The target is the C2 domain of human C2 domain-containing protein 3. The site is a face of its β-sheet and the adjoining loops, where exposed aromatic side chains lie among polar and charged ones. The binder is a nanobody, numbered sequentially along its chain. All structures are computed rather than measured, as is every verdict on whether an edit strengthens or weakens binding.

Target sequence: EPATVTISTPRLWLPIHCVLLAGHNHIHKNTYCYLRYKFYDHEAFWTPLKKPKESVNKKQIMVTFKASKRAEVTRGPSLLWYFREERLEIQVWRAYGNDSVERPHQTDSWIGSAYVDLARLGERSARTLTV

Starting nanobody: QVQLQESGGGLVQAGGSLRLSCATSTHISSNTIMAWFRQAPGKEREFVAVLGSSGGATDYANSVKNRFTISRDNAKNTVYLQMNSLKPEDTAVYYCAALGSGFTLRSRRSYSNWGQGTQVTVSS

The two are predicted to dock like this:
Amino acid sequence: EPATVTISTPRLWLPIHCVLLAGHNHIHKNTYCYLRYKFYDHEAFWTPLKKPKESVNKKQIMVTFKASKRAEVTRGPSLLWYFREERLEIQVWRAYGNDSVERPHQTDSWIGSAYVDLARLGERSARTLTV
Amino acid sequence: QVQLQESGGGLVQAGGSLRLSCATSTHISSNTIMAWFRQAPGKEREFVAVLGSSGGATDYANSVKNRFTISRDNAKNTVYLQMNSLKPEDTAVYYCAALGSGFTLRSRRSYSNWGQGTQVTVSS
Repeated sequence: EPATVTISTPRLWLPIHCVLLAGHNHIHKNTYCYLRYKFYDHEAFWTPLKKPKESVNKKQIMVTFKASKRAEVTRGPSLLWYFREERLEIQVWRAYGNDSVERPHQTDSWIGSAYVDLARLGERSARTLTV
Repeated sequence: QVQLQESGGGLVQAGGSLRLSCATSTHISSNTIMAWFRQAPGKEREFVAVLGSSGGATDYANSVKNRFTISRDNAKNTVYLQMNSLKPEDTAVYYCAALGSGFTLRSRRSYSNWGQGTQVTVSS
């Protein structure tokens, strides 16, 4: 039975040190962030690059992404097993520059991962996952 | 071609410490994700630790968290695994690996380049 899962990644907060160059206390002007994740049997996906913005207290950054992914799946035992047994790893990456190349580029840096519980998706035919 | 060479293994009493080194070729970028895996007799290689760039992200298997520290010195093209408070269950061959094209950082299948391994034996 077909279904659609929508994964939305609206925004992310990080400690500012995650995007600083060594020894710097300011974000480099060409600093960008993007997310990567691989859902179930789909190809790995990456978001457009977005600039981080410092929070008011300047201890954190916020990155607003304009990305969602619709993943078409067939509900069945394998998908339900995946939802119960696996967590979605959403990797956060830092890039310098906004060139149009396949990511991750060798100059990019992995700066962290978030893990998202998928168990609730197994009880519905379609669902939006917001992280 | 990337070449990885582990060293620093040996015999140590429980509670002791060792530091493993992984010399990397000059062709490995300082941003290359590097990891340590280990393999006990009769078991599959299991994830130990992973490191991004210098000062970047790290992740650890639960069994070694707070006891092991992964680091790198890009000037020396070397990745380290500092192992403290060693236990007999840490006995294994330890392998250094460089990420290939795979996505899942904890999966051995994501790594394309491996060293030959160094034996760590922890006696009780």

Initially, nanobody residues I33 (CDR1), V50 and A57 (CDR2), and L105 (CDR3) surround target W110, while F103 (CDR3) lies against target R36, Y37, K38 and Q91. All edits are to the nanobody, and each variant is compared with the working design, the best so far.

With N31H+S101T, predicted binding suffers. In CDR1, N31 hydrogen-bonds to target S109 and the T107 backbone, whereas histidine only rests against Q106 and T107. CDR3 position 101 has no steady contact either way. The lost hydrogen bonds may contribute.

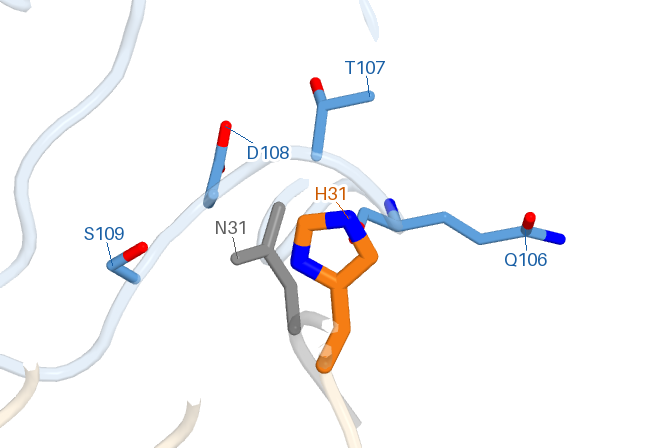
N31H beside target residues Q106 to S109, with the old side chain in gray, the new in orange and the target in blue. Dashes in these pictures mark polar contacts in a single prediction; the discussion ignores those that don't recur across predictions.

Variant V50Q+R106K is predicted to be strongly affinity-lowering, and no reliable binding mode emerges. V50 offers a nonpolar surface to target W110, which a polar amide probably matches poorly. CDR3 residue R106 only grazes target Y115, although its replacement could also matter.

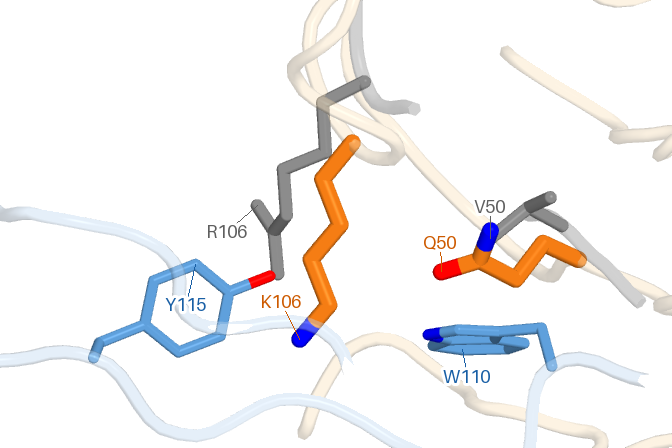
V50Q and R106K with target W110 and Y115.

With V50S+R106G, the modelled complex seems much more loosely bound, and its geometry is again uncertain. Serine offers target W110 less hydrophobic surface, and glycine removes the side chain near Y115. The two effects cannot be separated.

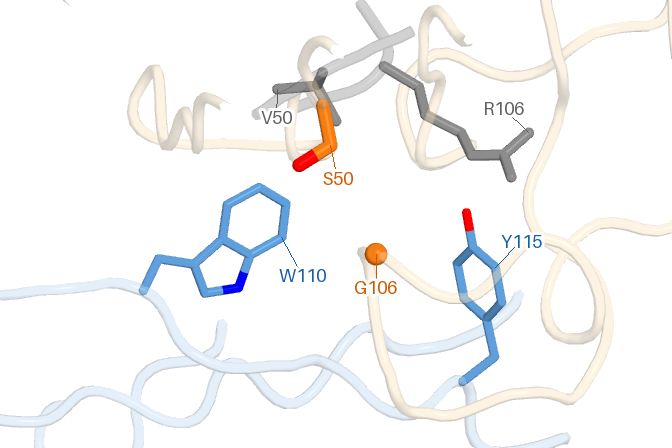
V50S and R106G with target W110 and Y115.

According to the prediction, A57S+T58A+T104S likely diminishes binding. S57 gains a hydrogen bond to the target I111 backbone but loses alanine's contact with W110, and neighbouring position 58 gives up its light touch on that ring. CDR3 position 104 stays marginal. The new bond may not repay the reduced cover of W110.

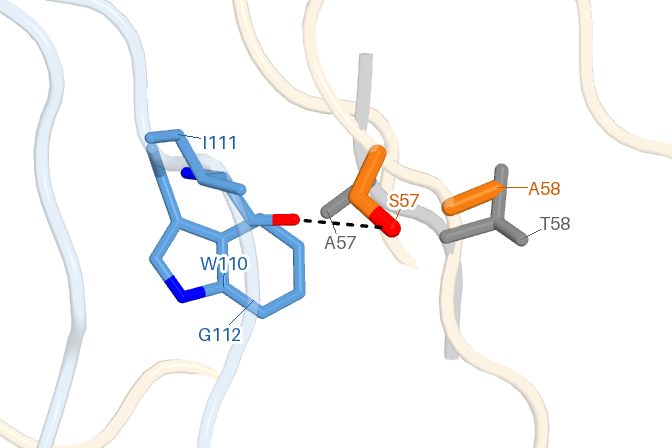
A57S and T58A near target W110, I111 and G112.

With N31H+L99G+S101T, the binder's predicted hold on the target tightens. H31 again gives up asparagine's hydrogen bonds, but the CDR3 backbone forms new ones, from T101 to target R36 and from G102 to R36 and Q91. F103 trades its packing against Q91 for W46. Only L99G distinguishes this variant from the first, so it makes the difference in this background. Position 99 has no steady target contact, suggesting that glycine lets the loop settle differently. This becomes the working design.

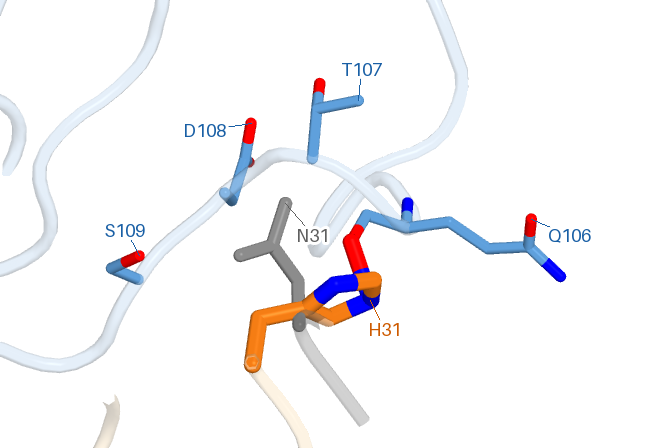
N31H alongside target Q106, T107, D108 and S109.

For H31T+L51W+T104Q, computed binding suffers. T31 hydrogen-bonds to the target Q106 backbone and meets T107, and nanobody S54 gains a hydrogen bond to target R94. However, CDR2 position 51 loses its faint contact with W110, and Q104 merely skims R87, E89 and Q91. The contacts do not clearly explain the decline.

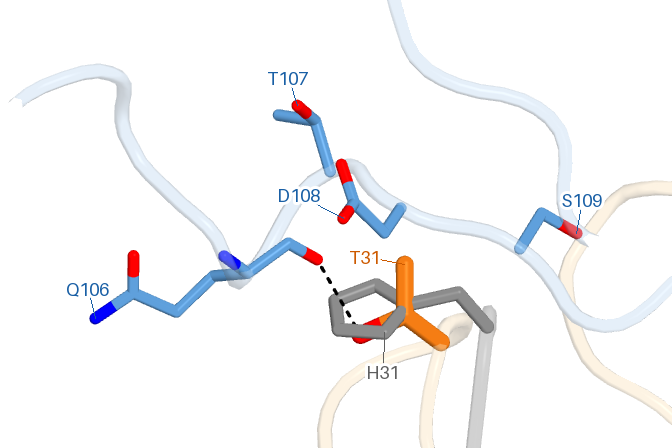
H31T with target residues Q106 to S109.

Variant F103L+T104E is predicted to be sharply affinity-lowering and cannot be placed with confidence. The F103 ring lies against target R36, Y37, K38, A44 and W46, a patch that leucine may fill less well. Glutamate at 104 would also bring negative charge close to target E89.

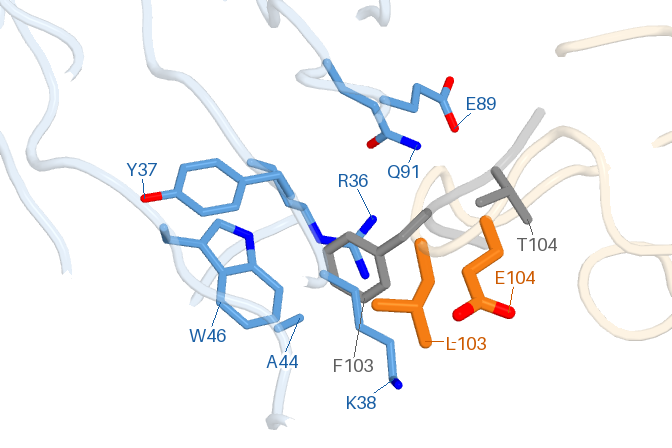
F103L and T104E among target R36, K38, W46, E89 and neighbours.

With G52E+A57G, the modelled complex seems far looser, with no dependable arrangement. CDR2 residue G52 sits at the edge of target W110, where glutamate may not fit, and A57G deletes the methyl group touching W110 and I111.

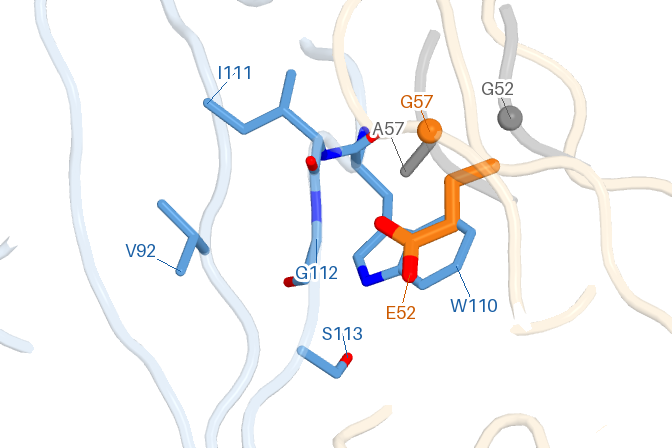
A57G and G52E, overlaid on the working design's pose, near target W110 to S113.

By the prediction, S54G+T104K likely enhances binding. Threonine 104 only brushed target E89 and Q91, whereas the longer, positive lysine forms a salt bridge with E86. CDR2 position 54 has no steady contact before or after. The bridge is the plausible cause, though it is not isolated. Both edits enter the working design.

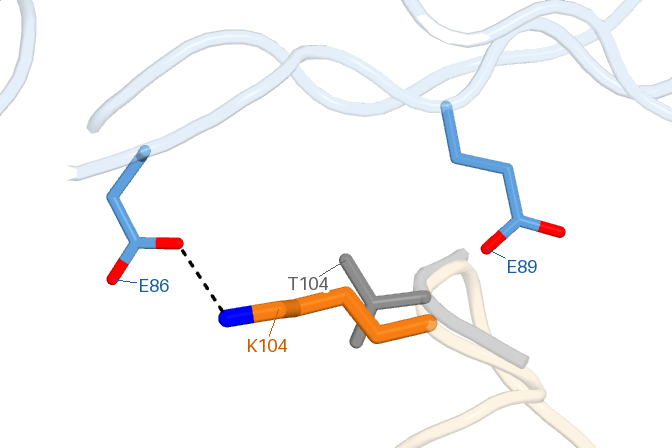
T104K with target E86 and E89.

With G55E+T58N+F103Y, the predicted hold loosens greatly, and the binder's placement is unreliable. Tyrosine adds a hydroxyl to the ring lying against target R36, Y37, K38 and A44, where it may be hard to accommodate. In CDR2, G55 had no steady contact and T58 only grazed W110, but changing them could disturb the loop.

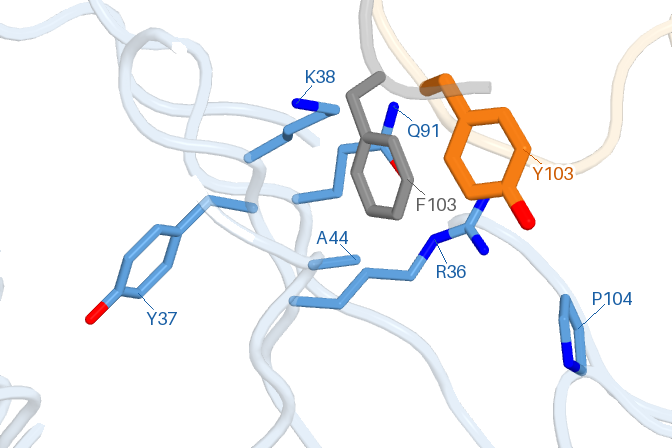
F103Y, overlaid on the working design's pose, with target R36, Y37, K38, A44 and neighbours.

For K104G+L105V+R106T, predicted binding suffers severely, leaving no trustworthy complex. These consecutive CDR3 edits remove the salt bridge to target E86, shorten the leucine that meets W110, and replace the arginine now resting against Y115. Any of these losses could contribute.

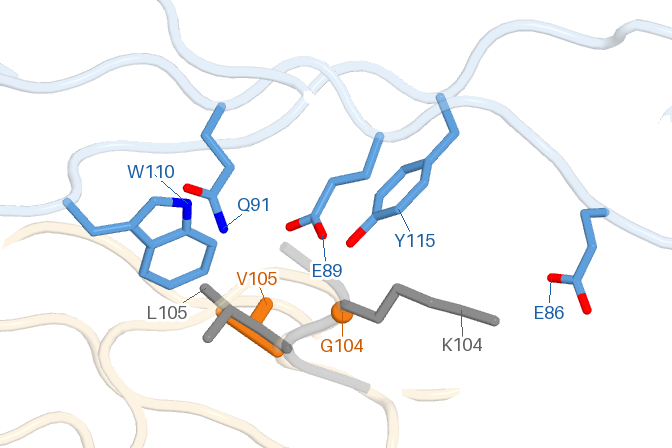
L105V and K104G near target E86, E89, Q91, W110 and Y115.

Variant G52V+G54T+T58S is computed to be strongly affinity-lowering, with no well-defined binding mode. G52 and T58 only skim target W110, and G54 has no steady contact. Replacing two glycines with β-branched residues may crowd or strain CDR2.

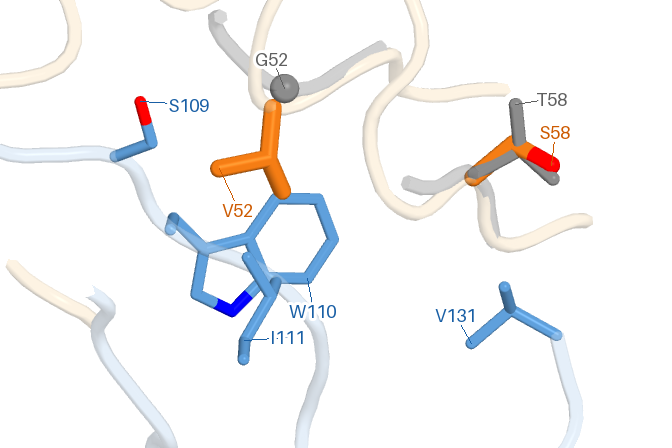
G52V and T58S, overlaid on the working design's pose, near target S109, W110 and I111.

With V50W+G55L+L105F, the modelled complex seems much less tightly bound, and its structure is uncertain. V50 and L105 both already touch target W110, so two larger rings may overfill that space. This could also upset the hydrogen bond between the L105 backbone and target E89.

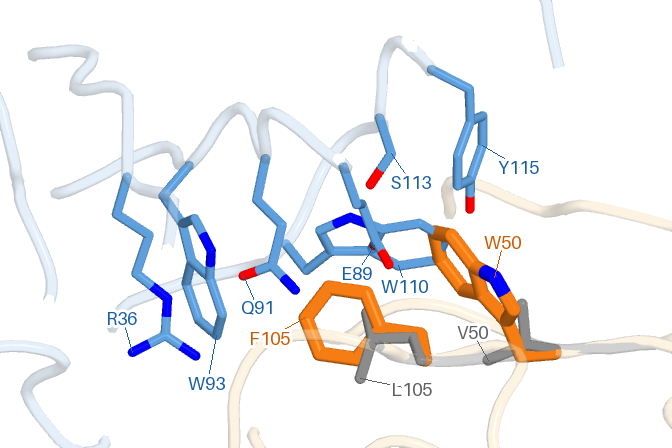
L105F and V50W, overlaid on the working design's pose, around target W110 and nearby residues.

On the computed evidence, H31N+I33P+K104S likely diminishes binding. N31 hydrogen-bonds to the target Q106 backbone, and position 33 shifts from W93 to W110. T101 gains contact with target P104, and the F103 backbone bonds to Q91. Serine at 104, however, loses the E86 salt bridge, which may outweigh these gains.

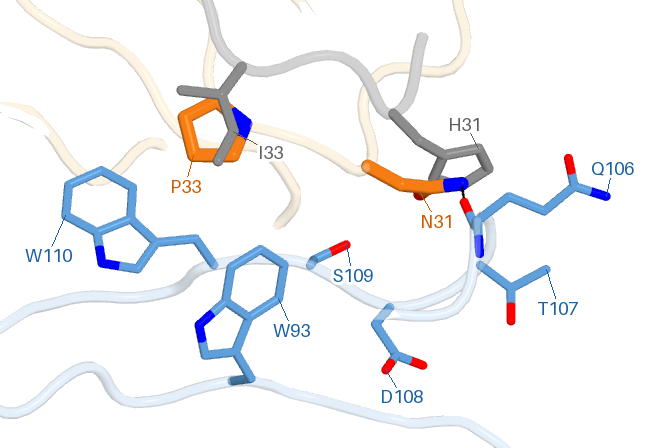
H31N and I33P with target W93, Q106 to S109, and W110.

With I33V+G56Y+T101V, the predicted hold tightens. V33 meets target W110 instead of W93, which H31 now contacts. In CDR2, Y56 reaches target H17, where glycine made no steady contact. V101 sets a nonpolar side chain against target P104 and hydrogen-bonds to R36 through its backbone, while nanobody S30 engages T107 and D108. The wider contact surface probably helps, though no single edit can be credited. All three are kept.

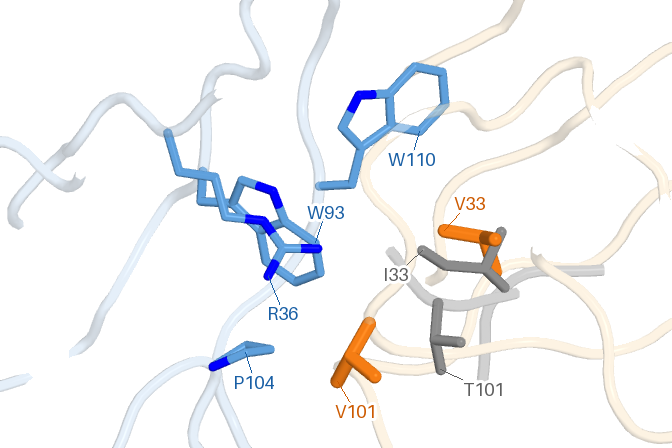
T101V and I33V with target R36, W93, P104 and W110.

For V50F+G100P, predicted binding suffers heavily, and no confident placement is found. Phenylalanine may be too bulky against target W110. CDR3 residue G100 only lightly touches R36 and W93, but proline would restrict the backbone just before the segment bonding to R36.

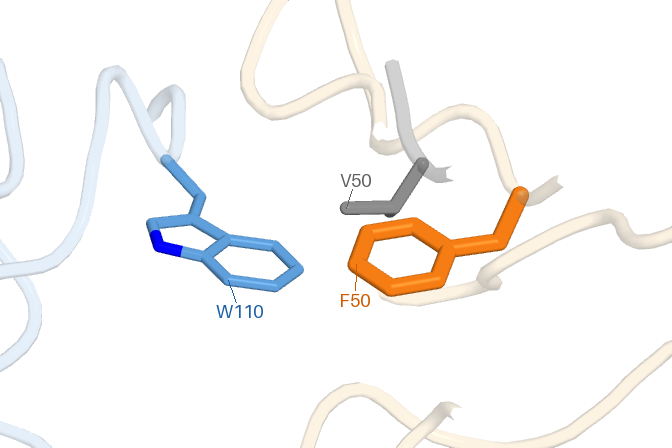
V50F beside target W110.

The best design overall carries N31H+I33V+S54G+G56Y+L99G+S101V+T104K. It is predicted to bind far better than the starting nanobody, with moderate confidence in the modelled interface.

Final nanobody: QVQLQESGGGLVQAGGSLRLSCATSTHISSHTVMAWFRQAPGKEREFVAVLGSGGYATDYANSVKNRFTISRDNAKNTVYLQMNSLKPEDTAVYYCAAGGVGFKLRSRRSYSNWGQGTQVTVSS

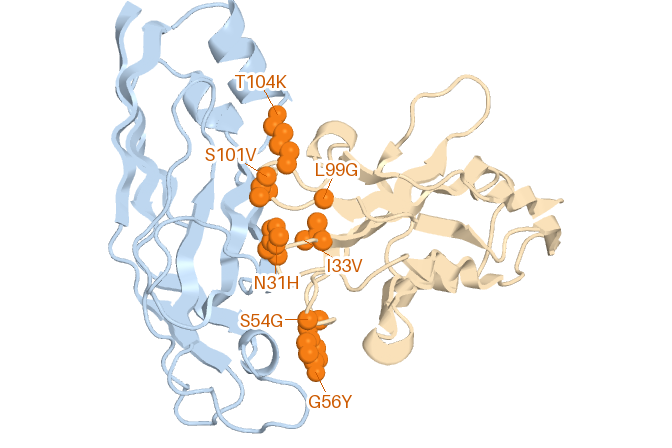
The final complex, with the target in pale blue, the nanobody in pale orange and side chains that differ from the start as orange spheres.

The predictions favor a binder that surrounds target W110 with modest aliphatic side chains: V33, V50, A57 and L105. In CDR3, they favor phenylalanine at 103 against the patch around target R36 and W46, lysine at 104 to pair with E86, and glycine at 99, apparently helping the backbone at 101 and 102 bond to R36 and Q91. At the margins, nanobody S30 and H31 engage the target loop from P104 to D108, the Y56 ring meets H17, and D59 and R106 contact Y115.

The predictions disfavor variants with polar or aromatic residues at 50, leucine or tyrosine at 103, larger residues in place of G52 or G55, or loss of the lysine at 104. These changes always came with others, so their individual costs remain inferences. Extra hydrogen bonds are no guarantee of better predicted binding, since several variants gain one and still fall behind.